User: The target is a CheY-like response regulator receiver domain protein from Campylobacterales.

Target sequence: MKILIVDDSKIARMGVIKSLKVVQPDAELIQATNGLEAVEFYEKENPDVVFLDLTMPVMDGYEALKRIREIDKEAQVIVVSADIQSEAKLRVLVAGAKNMYPKPINVDIMVQIFEQDLLL

Starting nanobody, numbered sequentially along the chain: EVQLVESGGGLVQPGGSLRLSCAASGFYISDDYMHWVRQAPGKGLEWIGRIEDNGRKDYAPSLKSLVTISRDNSKNTLYLQMNSLRAEDTATYYCVRYNFRGPEGDKTHWGQGTTVTVSS

Computed backbone of the complex, before any changes:
Amino acid sequence: MKILIVDDSKIARMGVIKSLKVVQPDAELIQATNGLEAVEFYEKENPDVVFLDLTMPVMDGYEALKRIREIDKEAQVIVVSADIQSEAKLRVLVAGAKNMYPKPINVDIMVQIFEQDLLL
Amino acid sequence: EVQLVESGGGLVQPGGSLRLSCAASGFYISDDYMHWVRQAPGKGLEWIGRIEDNGRKDYAPSLKSLVTISRDNSKNTLYLQMNSLRAEDTATYYCVRYNFRGPEGDKTHWGQGTTVTVSS
């Protein structure tokens, strides 16, 4: 299983990685620091799951989500964001995300994601 | 002119079932993502699920076992089947179109909604 983690904050990426290593210890983890890298690495690596931040330089997560879903209509994207407004959640779901969660993601939330949101 | 007209709402008893319809005009529903979204009285918008242009379906995890989205492309009509209805399912239900090819700021179109009341 390949998992792409996208966030411009190293601390945020490592938080997601920490919970992922508990829930999916054998997964290959790929890191991107902005939406453009996310799109490029998606095309190159064909990950099974993407964890995507919304606010990033170069290309934000809304545009990255759109581009990834245009590339692969089967793409499974979980948005992880500091923005907890219901409008942001609806916006990403309408554009094709599987779900959205506030930062930080802990182990309990990561278990819920793999049990309820993803088709694996 | 794009139009989305929901119908099939009304009063239903707890435990009952209901099918909502959304008649679309001005575009082909087979070309776009089509969504159902609801708003309970005094609450925010809640995404229910979508059917994608390729026919793939995705649902809010909490509603997966209770709802089914379908469409009839020959009638250009989207459906929401709801089962085992509860008082908390009382809401206005909206049909929503997401057009990938639409200009920014005009990708999303909403119907006027149909109201479902679950009450004994």

Reply: Every structure and outcome here comes from computation, with no assay behind it.

User: Say we engineer Y98Q into the binder. Gain, loss, or no real change in binding?

Reply: A large predicted loss. The binder's Tyr98, in CDR3, rests against Val94 and Ala95 on a target helix. With glutamine, the binder cannot be placed reliably. A flexible polar side chain probably covers this nonpolar patch less well than the ring.

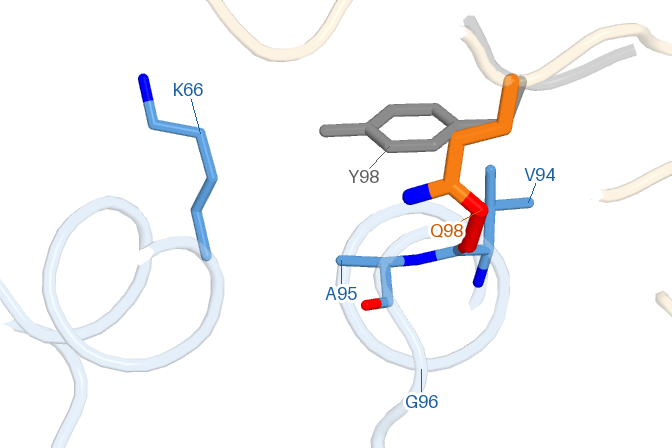
Y98Q, with the old side chain gray, the new one orange, and target Lys66, Val94, Ala95 and Gly96 blue. The close-ups each come from a single predicted structure, whose polar contacts are dashed; the text counts only contacts that most of the models share.

User: What is your best estimate of whether R50L strengthens, weakens or preserves binding?

Reply: It weakens it greatly, by this estimate. The binder's Arg50, in CDR2, hydrogen-bonds to the target backbone at Leu93, Gly96 and Ala97, despite sitting near the target's like-charged Arg69. Leucine's side chain cannot donate those bonds, which may be why no dependable complex emerges.

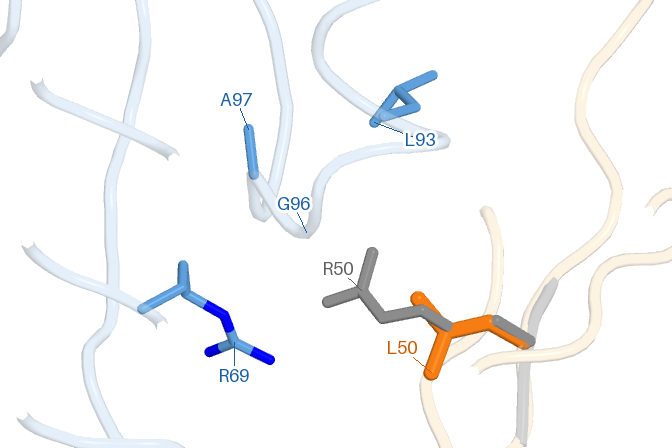
R50L laid onto the earlier pose, beside target Arg69, Leu93, Gly96 and Ala97.

User: How's binding affected by Y33A/D53Y/R56K/Y98F?

Reply: Negatively, in the prediction. Beforehand, binder Tyr33 hydrogen-bonds to target Arg69, binder Asp53 and Arg56 form salt bridges with target Lys73 and Glu74, and binder Tyr98 covers the nonpolar patch. The variant's placement is uncertain, and no single swap can be blamed.

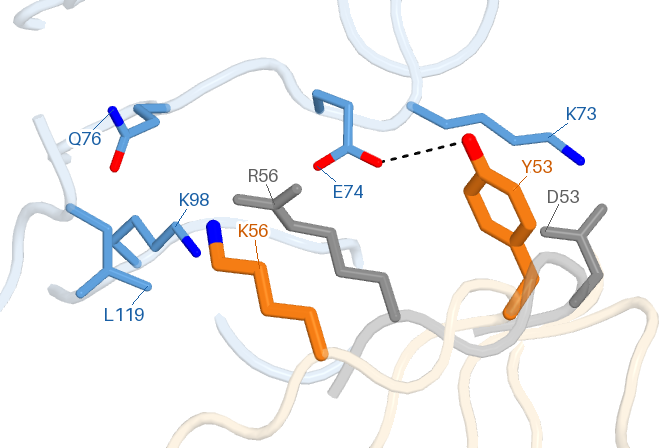
R56K and D53Y near target Lys73, Glu74 and Lys98.

User: Would R50Q strengthen how the binder grips the target?

Reply: No, the predicted grip is far weaker, with no settled pose. Glutamine can donate hydrogen bonds, but probably lacks the reach and multiple donors that let arginine engage three target residues.

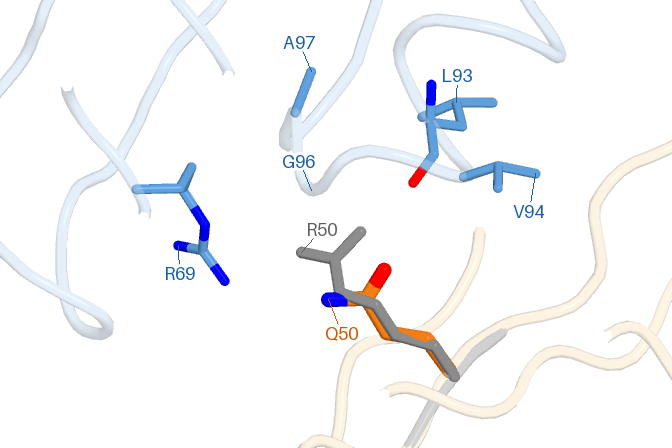
R50Q laid onto the earlier pose, near target Arg69, Leu93, Gly96 and Ala97.

User: Suppose we make Y33W. Gain, loss, or no real change?

Reply: A predicted gain, and this becomes the working design. In CDR1, the binder trades tyrosine's hydrogen bond to target Arg69 for tryptophan packing against target Arg69, Ala95 and Gly96. The broader ring plausibly suits the surface that small alanine and glycine leave open.

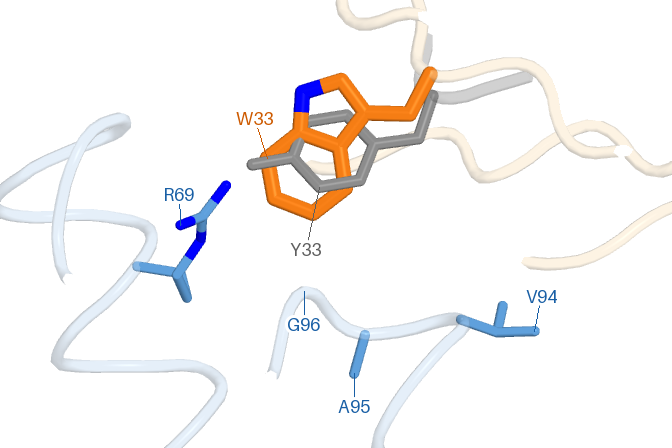
Y33W beside target Arg69, Ala95 and Gly96.

User: With Trp33 in the binder, do you estimate that R50Q strengthens, weakens or preserves binding?

Reply: It weakens it sharply, by this estimate. Binder Arg50 still makes its backbone hydrogen bonds in the working design, and glutamine again leaves the docking uncertain. The tryptophan apparently cannot compensate.

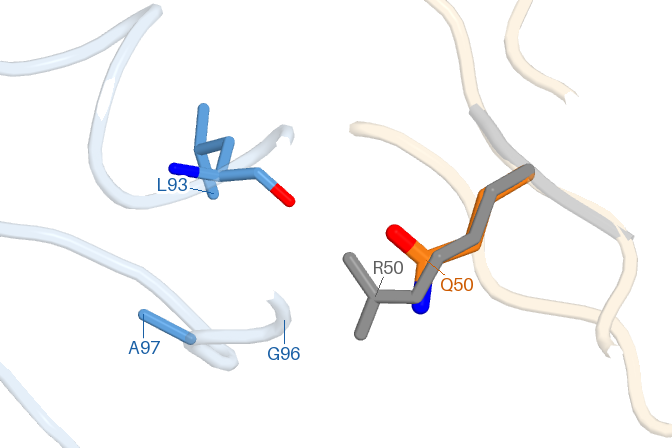
R50Q laid onto the working design's pose, near target Leu93, Gly96 and Ala97.

User: How's binding affected by F100D?

Reply: Negatively, as modelled. Binder Phe100, in CDR3, only grazes target Glu70, whereas aspartate forms a salt bridge with target Arg69. The pose shifts: binder Glu52 gains a salt bridge with target Lys98, but binder Trp33 leaves target Ala95 and binder Arg50 loses its bond to target Leu93. The new charge pairs may not repay that disruption.

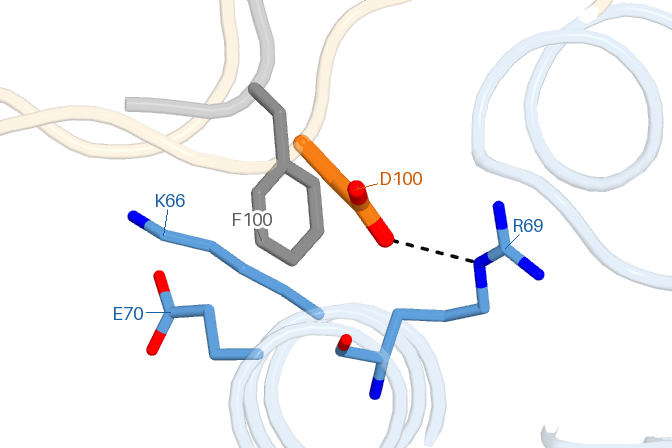
F100D near target Lys66, Arg69 and Glu70.

User: Would W33L/R50T/F100Y/K107Q strengthen the grip?

Reply: No, it is predicted to weaken it greatly, and no trustworthy pose results. Binder Phe100 and Lys107 only brush the target beforehand, while Trp33 and Arg50 supply packing and backbone bonds. Losing arginine fits the earlier results, though this variant doesn't isolate it.

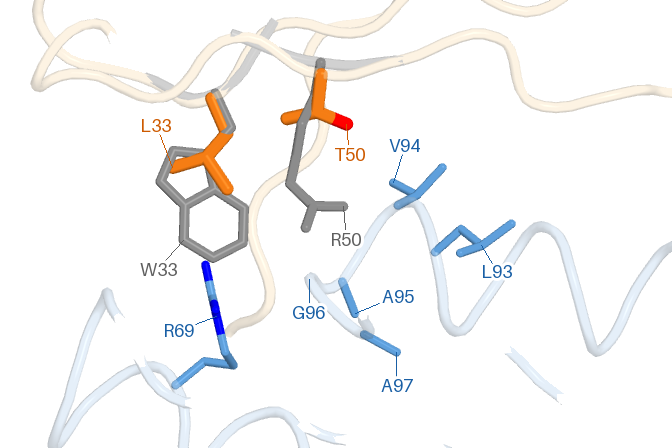
R50T and W33L laid onto the earlier pose, near target Arg69 and Leu93 through Ala97.

User: Say we introduce D32Y. Gain, loss, or no real change?

Reply: A large predicted gain, so it joins Y33W in the working design. Neither residue at this CDR1 position contacts the target consistently. Elsewhere, binder Asp53 and Glu104 lose salt bridges with target Lys73 and Lys66, and binder Arg56 no longer sits near the like-charged target Lys98. These contacts don't explain the gain.

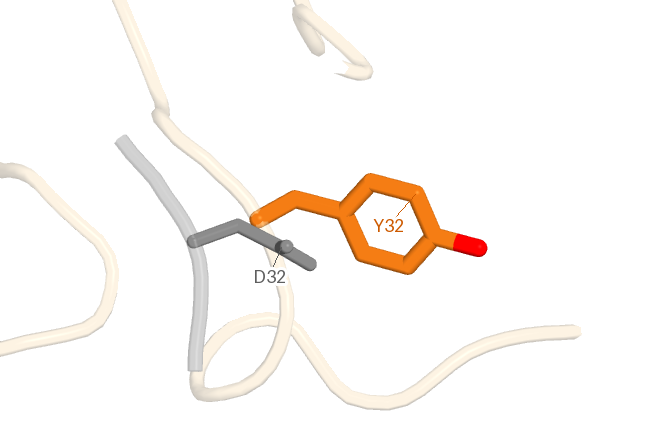
D32Y, with no target residue close enough to draw.

User: By your estimate, does D58Y strengthen, weaken or preserve binding?

Reply: It weakens predicted binding considerably. Binder Asp58, in CDR2, lies against target Lys98 and forms a salt bridge with it. Tyrosine removes the charge and adds bulk, and either could account for the poorly defined complex.

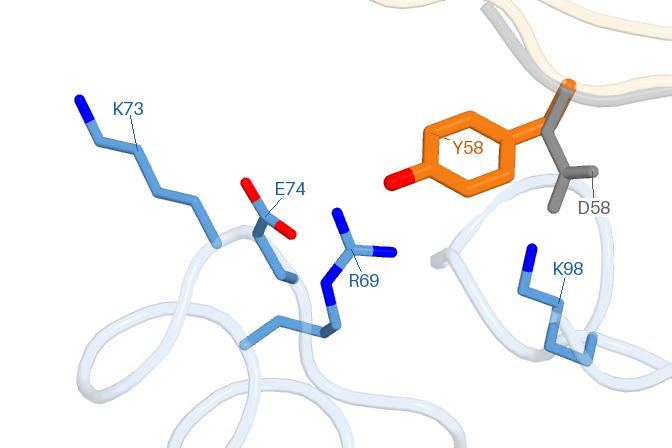
D58Y laid onto the earlier pose, with target Arg69, Lys73, Glu74 and Lys98.

User: How's binding affected by T108F?

Reply: Very negatively, in the prediction. Binder Thr108, in CDR3, hardly reaches target Val94, while phenylalanine packs against it. The ring may be awkward to accommodate, but the contacts show no clear cause.

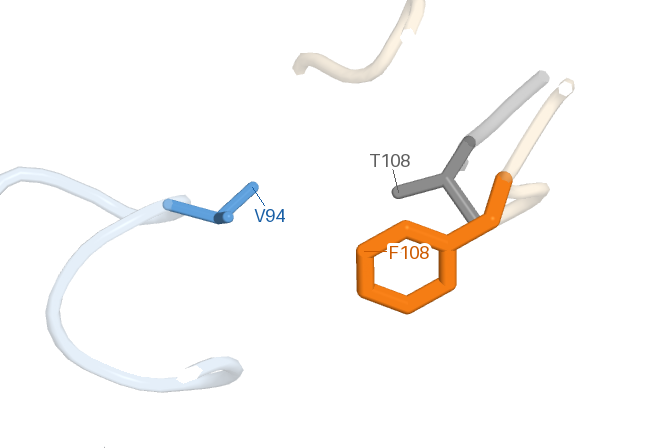
T108F beside target Val94.

User: Would Y98F alone tighten the grip?

Reply: No, the modelled grip is much weaker. Phenylalanine covers target Val94 and Ala95 as tyrosine does. This suggests the hydroxyl matters, perhaps within the binder itself, although no target contact accounts for it.

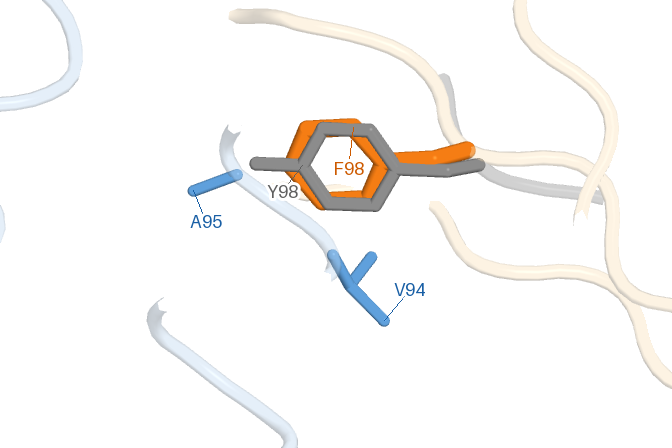
Y98F beside target Val94 and Ala95.

User: Say we engineer N99T/F100P/E104Q/T108L into CDR3. Gain, loss, or no real change?

Reply: A predicted gain, and all four swaps enter the working design. Binder position 99 has no stable target contact either way. Proline gives up the packing that Phe100 by now makes against target Lys66, Arg69 and Glu70, and Gln104 drops a salt bridge with target Arg91. Leu108 settles against target Val94, perhaps fitting more easily than an aromatic ring.

Elsewhere, binder Arg101 gains a salt bridge with target Glu63, and binder Lys64 bonds to the backbone of target Gln116. The loop may be better arranged, but no individual swap can take the credit.

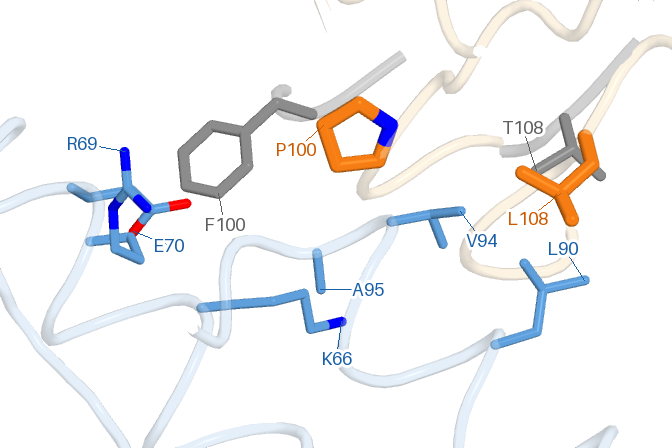
F100P and T108L with target Lys66, Arg69, Glu70 and Val94.

User: Could you estimate whether W33F/P100F/R101D/Q104E strengthens, weakens or preserves binding?

Reply: It weakens it severely, by this estimate, leaving the pose unresolved. Binder Pro100 and Gln104 have no lasting target contacts to lose. However, Trp33 covers target Ala95 and Gly96, and Arg101 pairs with target Glu63 and Glu70. A smaller ring and a reversed charge could both hurt, but their effects cannot be separated.

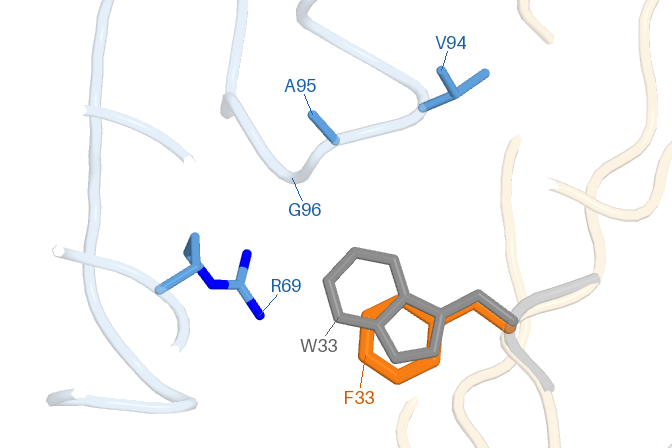
W33F laid onto the earlier pose, near target Arg69, Ala95 and Gly96.

User: How's binding affected by R101F?

Reply: Very negatively, as computed. Phenylalanine leans on target Lys66 but forfeits the salt bridges with target Glu63 and Glu70. Positive charge seems valuable here, even with the target's Lys66 and Arg67 nearby.

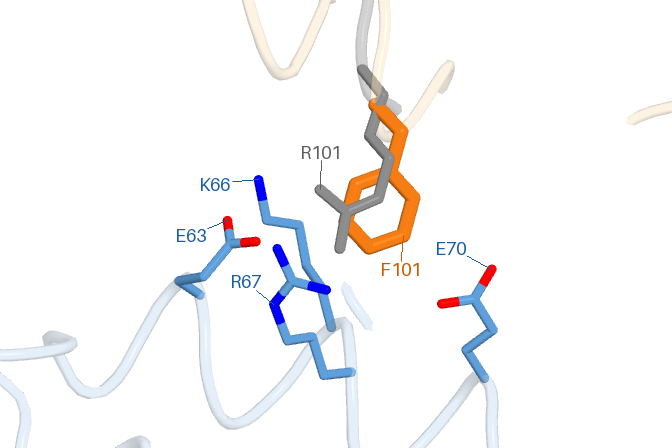
R101F among target Glu63, Lys66, Arg67 and Glu70.

User: Would Y98R strengthen the hold on the target?

Reply: No, it is expected to weaken it greatly. Arginine keeps contact with target Ala95 but exchanges packing against target Val94 for a hydrogen bond to its backbone. Binder Arg101 also loses its bridge to target Glu63. The new bond seems a poor substitute for tyrosine's fit.

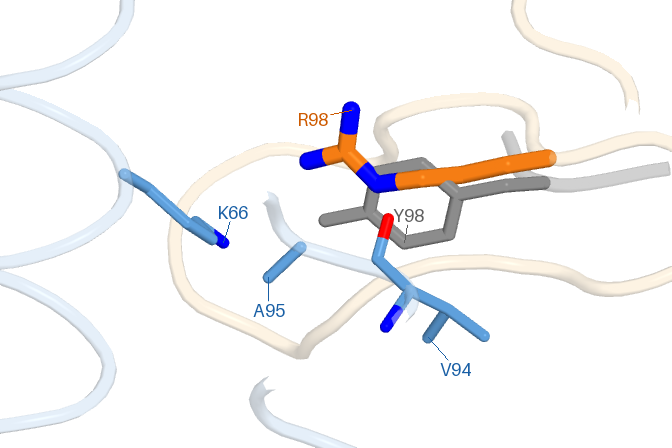
Y98R near target Lys66, Val94 and Ala95.

User: Which design comes out best overall?

Reply: The one carrying D32Y/Y33W/N99T/F100P/E104Q/T108L. It is predicted to bind far better than the start, and its interface is modelled with confidence.

Final sequence: EVQLVESGGGLVQPGGSLRLSCAASGFYISDYWMHWVRQAPGKGLEWIGRIEDNGRKDYAPSLKSLVTISRDNSKNTLYLQMNSLRAEDTATYYCVRYTPRGPQGDKLHWGQGTTVTVSS

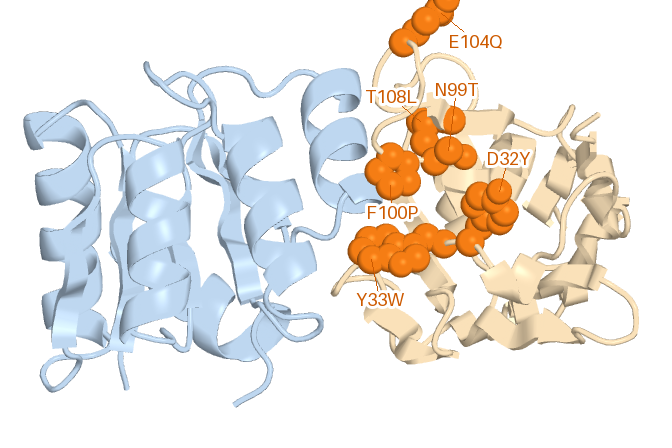
The final complex, with the target pale blue, the binder pale orange, and side chains that differ from the start as orange spheres.

User: What does this target want from a binder?

Reply: The predictions favor nonpolar cover from target Leu90 to Gly96. On the binder, that means tryptophan at 33, tyrosine specifically at 98, and possibly leucine at 108. Binder His35 bonds to the backbone of target Val94, and framework Val37, Leu45, Trp47 and Trp110 surround target Leu90, though no variant tests these.

Around that patch, they favor binder Arg50 for backbone hydrogen bonding, Asp58 opposite target Lys98, and Arg101 opposite target Glu63 and Glu70. They also prefer tyrosine to aspartate at binder position 32, for reasons the contacts don't reveal.

They disfavor shortening Arg50, replacing Tyr98 even with phenylalanine, exchanging the charges at 58 or 101 for aromatic rings, and placing aspartate at 100 or phenylalanine at 108. An added contact alone does not ensure better predicted binding.